The target is a PilZ domain-containing protein from Erythrobacter.

Target sequence: MGTLLTPSRTQPVLIKDVSATGAKILVRRPVRDKTGLLAWEDRKVWCEVVWVDGLMLGLHFLEAQAVEEDDF

Starting nanobody, numbered sequentially rather than by an antibody scheme: QVQLVETGGGSVQAGDSLTLSCAASERLSGFDMLGWYRQVPGKEREPVAALSVGTGKTNYADSVEGRFTISRDNAKNTMYLRMSSLKPEDTAVYYCAAYRITSSGIVHVYWGQGTQVTVSS

The two are predicted to dock like this:
């Protein structure tokens, strides 16, 4: 289980598959936003939506958890 | 508690530009997403622009893409919406928002009070 934050909506999601570079998720409400923050298992990762099939989404992870805010 | 204050709204003519500001009581780097939303009376509040704090990537509603720009100044704890080529259809109350989400999925959202933008033809 996870949470997807997009500009339009925050919703719980079912994570169907996870790899080093992306995830396949099932959403409860349709997603038209192009990006979102996926949170699960003590991780949160910005994602790009690369395909949509009804309520199933393919996500590509943007920057594999690199710490972009840490500049000393 | 987190406070967001919008300024810069007003009445302008079609084709004009206007920049909205949103000052935060906390550092912007402490949020996950920053955004601008708008609401026309009788309709739901809709997203206009969003900024991922962690990546700097932006997202825009189709109706404003190419005309509006979201940005921020971390030193001033302020985010902006630069609106150009304004149309009467852009008339709305504009709200800024800031999101913080935990890794367990709890979402905290903070809203400004709103500022009116009116575009005359």
């Amino acid at each position: 289980m996870g949470t997807l934050l997009t500009p339009s909506r925050t919703q719980p999601v079912l994570i169907k598959d996870v790899s080093a570079t992306g995830a396949k998720i099932l959403v409860r409400r349709p997603v038209r936003d192009k990006t979102g923050l996926l949170a699960w298992e003590d991780r949160k990762v910005w994602c790009e939506v690369v395909w949509v099939d009804g309520l199933m989404l393919g996500l590509h992870f943007l920057e594999a958890q690199a710490v972009e805010e840490d500049d000393f | 508690q987190v406070q967001l204050v919008e300024t810069g709204g007003g009445s302008v003519q079609a084709g004009d530009s206007l920049t909205l500001s949103c000052a935060a009581s906390e550092r912007l780097s402490g949020f996950d997403m920053l955004g601008w939303y708008r609401q026309v009376p009788g309709k739901e509040r809709e997203p206009v622009a969003a900024l991922s704090v962690g990546t700097g990537k932006t997202n825009y509603a189709d109706s404003v893409e190419g005309r509006f720009t979201i940005s921020r100044d971390n030193a001033k704890n302020t985010m902006y919406l630069r609106m150009s080529s304004l149309k009467p259809e852009d008339t709305a109350v504009y709200y800024c928002a800031a999101y913080r989400i935990t890794s367990s999925g709890i979402v905290h959202v903070y809203w400004g009070q709103g500022t009116q933008v009116t575009v005359s033809s």

All structures and binding effects described here were predicted by computation, and none was measured.

## Round 1: S52A/I101L/S103V

The combination of S52A in CDR2 with I101L/S103V in CDR3 was strongly favored by the calculation. The starting nanobody had no reliable placement on the target, but this variant did. Its Leu101 nestled among the target's Thr3, Leu5, Leu37, Ala39 and Lys44, with a backbone hydrogen bond to Lys44. Val103 lay against target Asp42 and Arg43, and Ala52 against Trp46.

Leucine plausibly suited that largely nonpolar patch, although no single change could be given the credit. All three were carried forward in the incumbent, the best design so far.

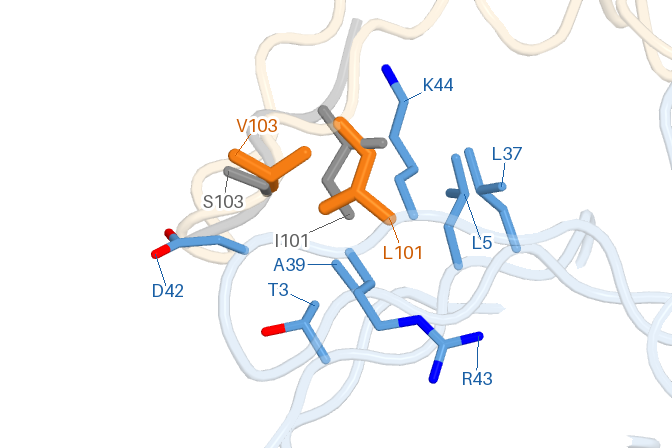
I101L/S103V beside target Thr3, Leu5, Leu37, Ala39, Asp42, Arg43 and Lys44, with old side chains in gray, new ones in orange and target residues in blue. The close-ups each come from a single predicted structure, whose polar contacts are dashed; only those that persist from model to model count as bonds in the text.

## Round 2: D32Y/Y99K

The calculation heavily disfavored D32Y/Y99K, in CDR1 and CDR3 respectively. In the incumbent, Asp32 touched target Leu37 and formed a salt bridge with Lys44, while Tyr99 covered target Leu5. The variant could not be placed with confidence. Removing the acid's charge and putting a lysine beside a hydrophobic residue were both possible causes, and neither change was kept.

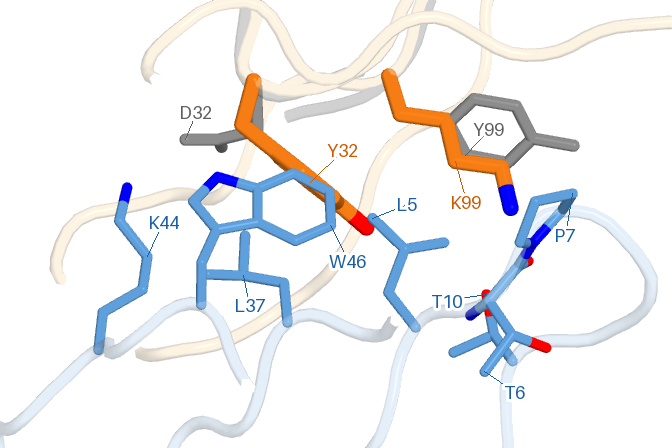
D32Y/Y99K laid onto the earlier design's pose, near target Leu5, Leu37, Lys44 and Trp46.

## Round 3: K57R

K57R in CDR2 left the calculation essentially indifferent. Arg57 retained the lysine's contact with target Leu62 and added a salt bridge to Glu48. Elsewhere, the binder's Val103 reached target Lys44, and its Thr55 left Leu62. The new charge pair brought no net predicted benefit, perhaps because water competes well for exposed charges. Lys57 stayed.

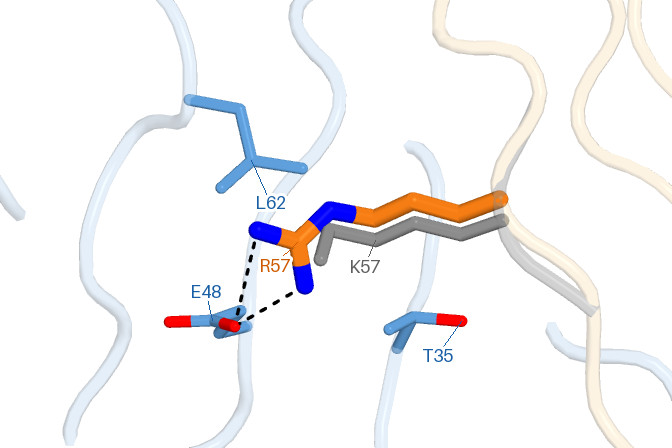
K57R with target Thr35, Glu48 and Leu62.

## Round 4: G54S

G54S, also in CDR2, was favored by the calculation and joined the incumbent. Like the glycine before it, Ser54 only grazed target Trp46. Val103 gained target Lys44 and Thr55 lost Leu62, but the same shifts had accompanied the neutral K57R, so the contacts did not explain the improvement. A small polar side chain may have steadied the loop without crowding it.

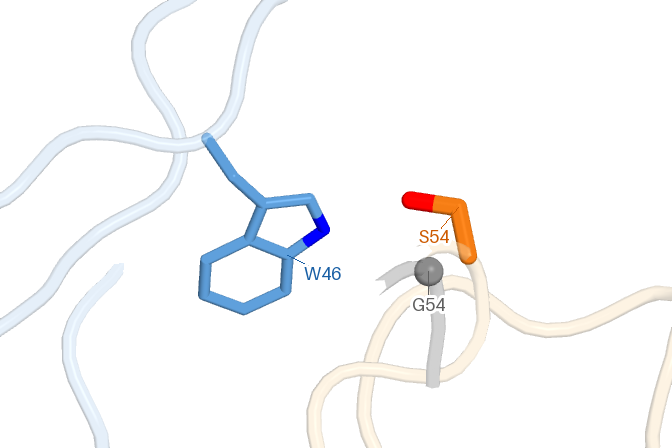
G54S next to target Trp46.

## Round 5: D32E

Lengthening the CDR1 acid with D32E was disfavored by the calculation. Glu32 preserved the salt bridge to target Lys44 and the contact with Leu37, and it also leaned against Lys44. However, the binder's Leu101 lost target Thr3, Leu5 and Leu37, while picking up packing against Lys44, and Val107 reached Leu5. The extra methylene seemed to maintain the charge pair at the expense of CDR3's hydrophobic fit, so Asp32 remained.

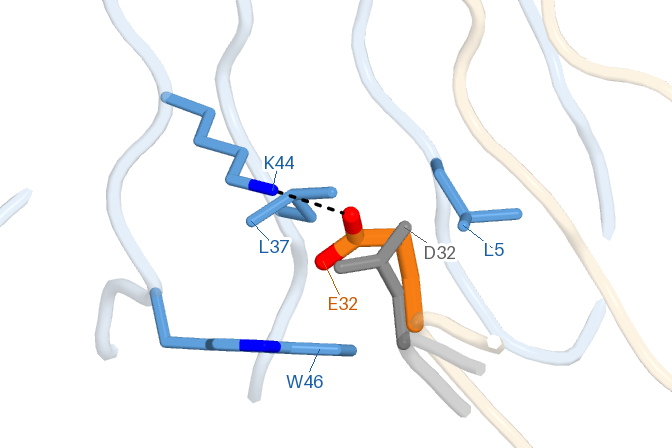
D32E with target Leu5, Leu37, Lys44 and Trp46.

## Round 6: L101N/G105Y

The CDR3 pair L101N/G105Y was sharply disfavored by the calculation, and no dependable binding arrangement emerged. Leu101 had filled the patch around target Leu5, Leu37 and Ala39, and Gly105 had made a backbone hydrogen bond to Thr3. Asparagine is roughly leucine's size, but its amide is costly to bury among nonpolar groups. Tyrosine added bulk where there had been no side chain. Either could have been responsible, and both were dropped.

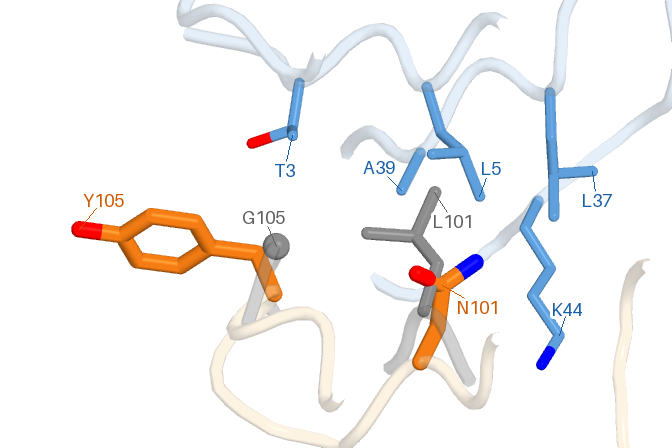
L101N/G105Y laid onto the earlier design's pose, with target Thr3, Leu5, Leu37, Ala39 and Lys44.

## Round 7: A50Y/T55R/L101Y

A50Y/T55R in CDR2, together with L101Y, was disfavored by a wide margin. The incumbent's Ala50 rested on target Pro7, Thr55 on Trp46, and Leu101 on the patch around Leu37. With all three enlarged, the model no longer located the nanobody with any certainty. Crowding was a reasonable guess, but it could not be traced to one position. The incumbent stood.

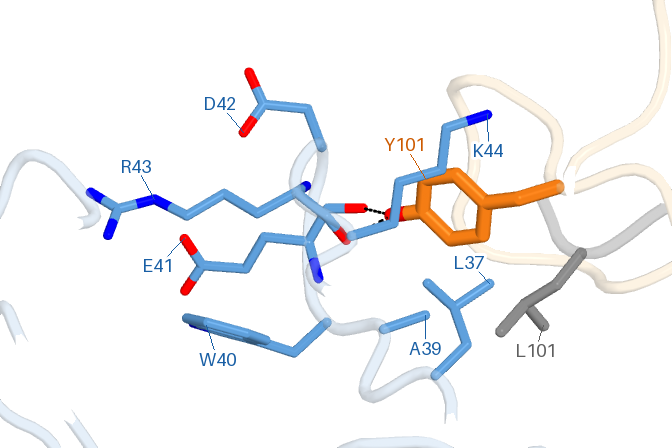
L101Y with target Leu37, Ala39, Trp40, Glu41, Asp42, Arg43 and Lys44.

## Round 8: G105Y

Tried alone, G105Y was strongly disfavored by the calculation. Tyr105 kept the backbone hydrogen bond to target Thr3, spread across Ala39, Trp40 and Glu41, and hydrogen-bonded to the Glu41 backbone. The binder's Asp32 also pressed closer to Lys44. Meanwhile, Leu101 lost target Leu5, and Val103 lost Asp42 and Arg43.

The ring apparently made its own contacts by displacing its neighbors. Gly105 was retained, and this result showed that the tyrosine could do serious harm without the L101N of round 6.

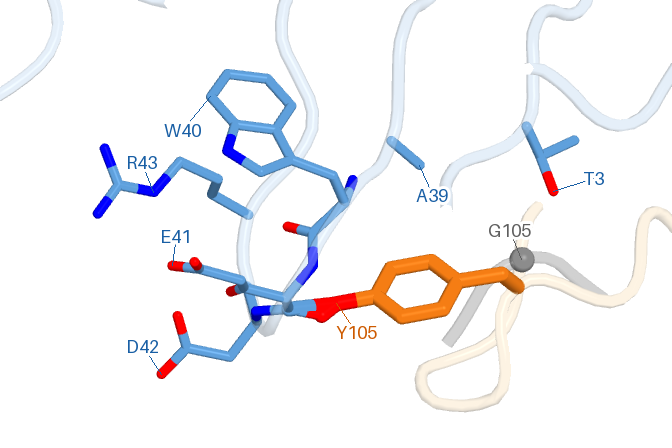
G105Y with target Thr3, Ala39, Trp40, Glu41, Asp42 and Arg43.

## Round 9: V103S/G105T

The calculation disfavored V103S/G105T. Val103 had lain along target Asp42, Arg43 and Lys44, whereas Ser103 merely brushed Ala39. Thr105 was only in faint contact with target Thr3, whose backbone hydrogen bond passed to the binder's Ser104. That serine also met target Trp40, but Leu101 lost Thr3 and Ala39. The CDR3 tip appeared to have settled differently and less well, and neither change was adopted.

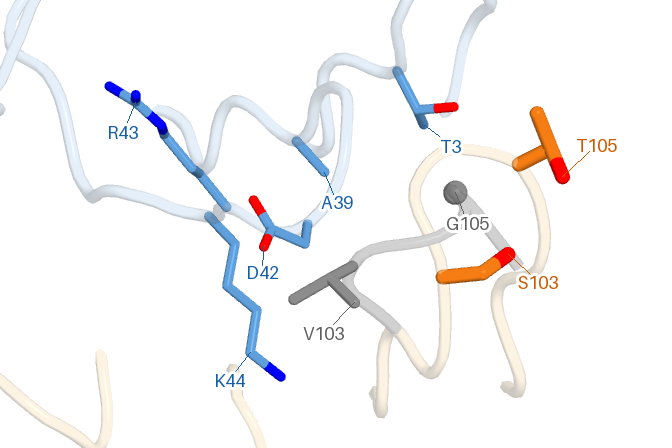
V103S/G105T with target Thr3, Ala39, Asp42, Arg43 and Lys44.

## Round 10: G105A

G105A, which adds just a methyl group, was heavily disfavored by the calculation. The backbone hydrogen bond to target Thr3 survived, and target Lys44 exchanged packing with the binder's Val103 for packing with Asp32. These modest shifts did not account for so large a penalty. Glycine can adopt backbone angles that strain other residues, and the loop may have depended on that freedom. It stayed in place.

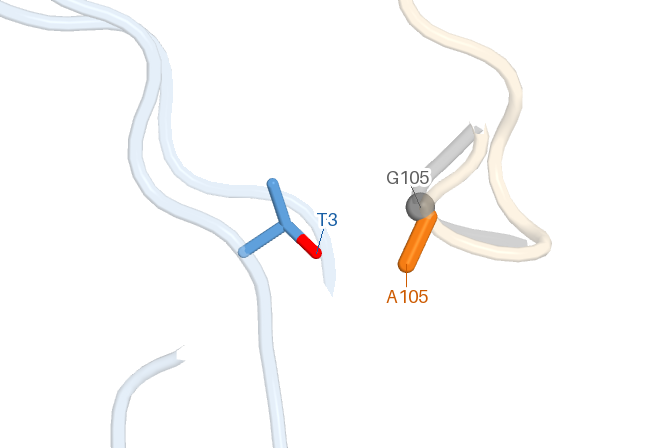
G105A beside target Thr3.

## Round 11: L101Y/V103L

With L101Y/V103L, the variant was strongly disfavored relative to the incumbent. Tyr101 still touched target Thr3, Leu37 and Ala39, and it hydrogen-bonded to the Thr3 backbone, but it lacked leucine's contact with Leu5 and the backbone bond to Lys44. Leu103 left the Asp42 to Lys44 stretch and only skimmed target Glu41. The larger pair probably fitted this surface poorly, though their separate effects were unresolved. Leu101 and Val103 remained.

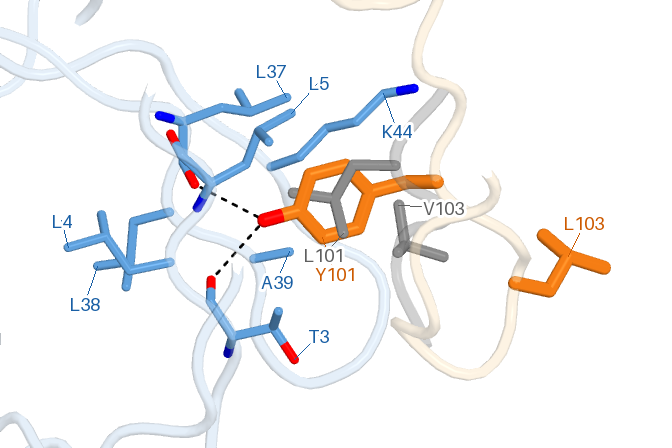
L101Y/V103L with target Thr3, Leu4, Leu5, Leu37, Leu38, Ala39 and Lys44.

## Round 12: S54V

The calculation strongly disfavored S54V in CDR2. Valine made the same marginal contact with target Trp46 as serine had, while packing against target Lys44 shifted from the binder's Val103 to Leu101. The contacts offered little explanation. Since serine had also beaten glycine, its hydroxyl may have mattered, or valine's branching may have strained the loop. Ser54 was kept.

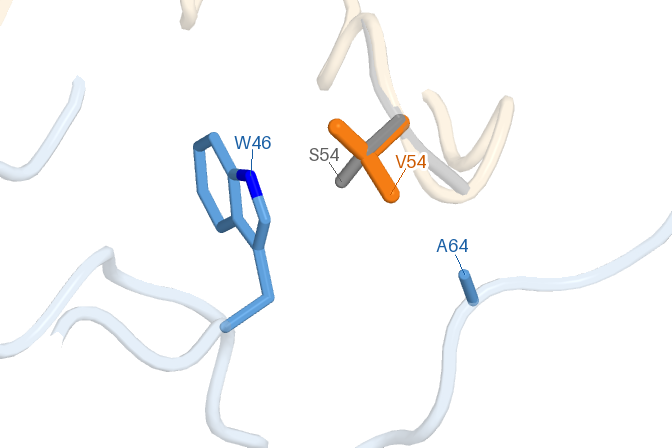
S54V with target Trp46 and Ala64, the old binder laid onto the new pose.

## Round 13: A52S/T55I

A52S/T55I was favored by the calculation and became the new incumbent. Position 52, restored to its original serine, still lay against target Trp46. Thr55 had touched only Trp46, but Ile55 extended to Leu62 and Glu63 as well. The binder's Lys57 gained target Thr35, and in this design Ser54 hydrogen-bonded to Trp46.

Isoleucine keeps threonine's branched shape while offering more nonpolar surface, which would suit a site between tryptophan and leucine. This round alone could not separate its effect from that of Ser52.

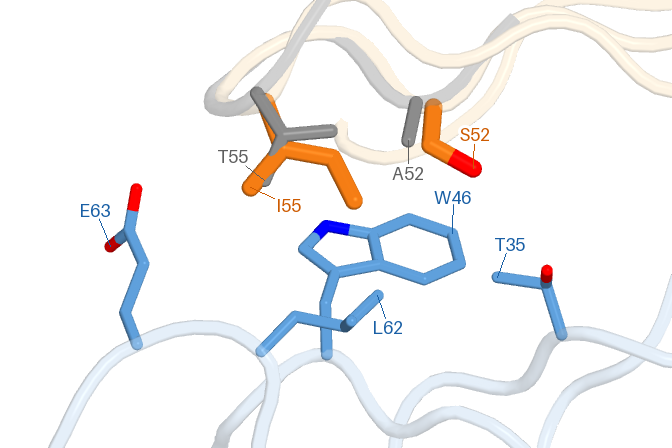
A52S/T55I with target Thr35, Trp46, Leu62 and Glu63.

## Round 14: S54M/I55W

S54M/I55W was markedly disfavored by the calculation, falling far behind the incumbent. Met54 gave up the serine's hydrogen bond to target Trp46 and just reached Ala66. Trp55 kept Leu62 and Glu63 and added Ala64 and Gln65, but it too lost Trp46. The bulkier pair seemed to draw CDR2 away from the target's tryptophan, with the new contacts failing to compensate. Both changes were discarded.

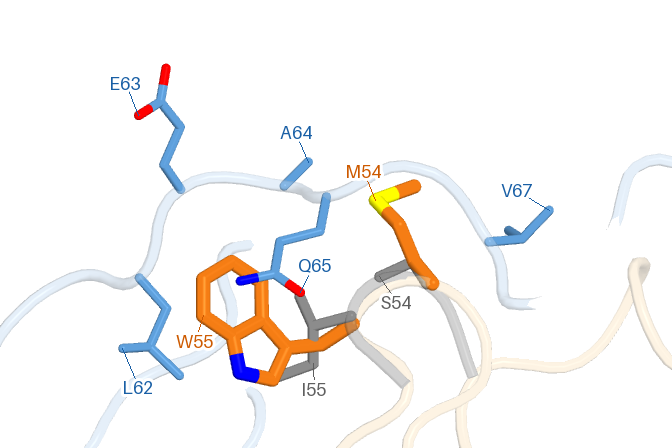
S54M/I55W with target Leu62, Glu63, Ala64, Gln65 and Val67, the old binder laid onto the new pose.

## Round 15: S52A/V103T

S52A/V103T was neither favored nor disfavored to any clear degree, so the incumbent held. Ala52 met target Trp46 as serine had. Thr103, similar in shape to valine, kept target Asp42 and Arg43 but lost Lys44. Unless the changes offset each other, both positions tolerated these close substitutes. That suggested, without proving, that Ile55 had supplied most of the gain in round 13.

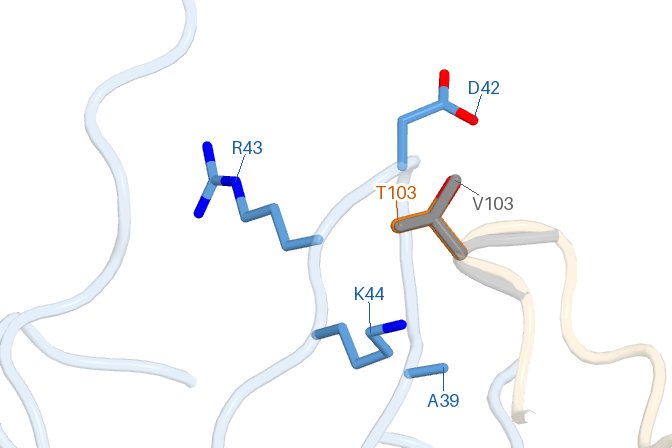
V103T with target Ala39, Asp42, Arg43 and Lys44.

## Round 16: S52L/G105P

The calculation disfavored S52L/G105P, and it was not carried forward. Leu52 still contacted target Trp46, but the binder's Ile55 lost Leu62 and Lys57 lost Thr35. Pro105 sat against target Gly2 and Thr3 without the former backbone hydrogen bond, consistent with proline's rigid ring and missing amide hydrogen. Val103 also lost target Lys44. Both loops were disturbed, so the penalty could not be assigned to either change.

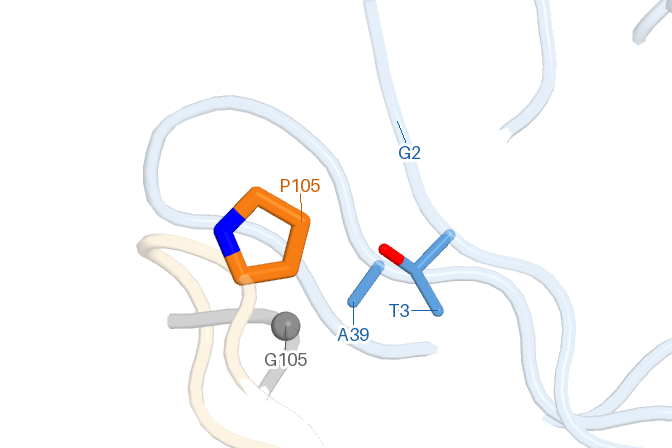
G105P with target Gly2, Thr3 and Ala39.

## The final design and the target's preferences

The best design overall was the incumbent from round 13. It differed from the start by G54S/T55I/I101L/S103V, was strongly favored over it, and had a confidently predicted interface.

Final sequence: QVQLVETGGGSVQAGDSLTLSCAASERLSGFDMLGWYRQVPGKEREPVAALSVSIGKTNYADSVEGRFTISRDNAKNTMYLRMSSLKPEDTAVYYCAAYRLTVSGIVHVYWGQGTQVTVSS

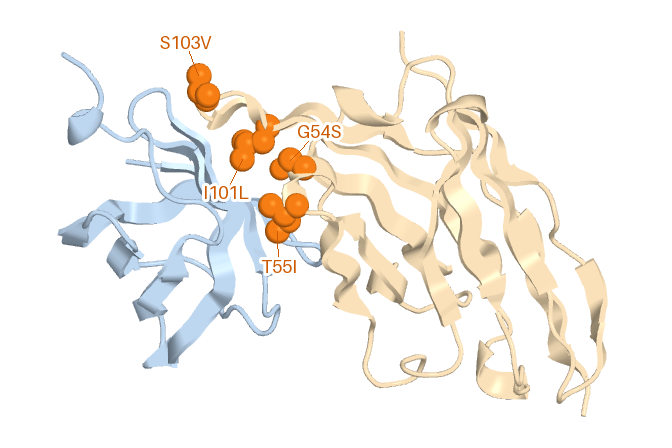
The whole final complex, with the target in pale blue, the binder in pale orange and side chains that differ from the start as orange spheres.

In CDR3, the predictions favored leucine at 101, covering target Thr3, Leu5, Leu37 and Ala39 with its backbone bonded to Lys44. They favored a compact branched residue at 103, valine or possibly threonine, against target Asp42 and Arg43. At 105 they favored glycine, bonded to target Thr3, and every variant that replaced it fared worse. In CDR1, aspartate was preferred to glutamate at 32 as the partner for target Lys44.

Around target Trp46, the predictions favored a small residue at binder position 52, serine at 54, and isoleucine at 55 reaching toward target Leu62. Lysine and arginine served about equally at 57. The binder's Met33, Ala50 and framework residues Tyr37 and Pro47 gathered around target Pro7, while Tyr99 covered Leu5 and Val107 met Thr10. None of these supporting residues was varied alone.

The predictions argued against any side chain at 105, a longer acid at 32 and larger nonpolar residues at 54. Combinations placing asparagine or tyrosine at 101, serine or leucine at 103, or arginine or tryptophan at 55 were also disfavored. Added contacts tended to bring no predicted gain when they came at the cost of Leu101's hydrophobic fit or CDR2's hold on target Trp46.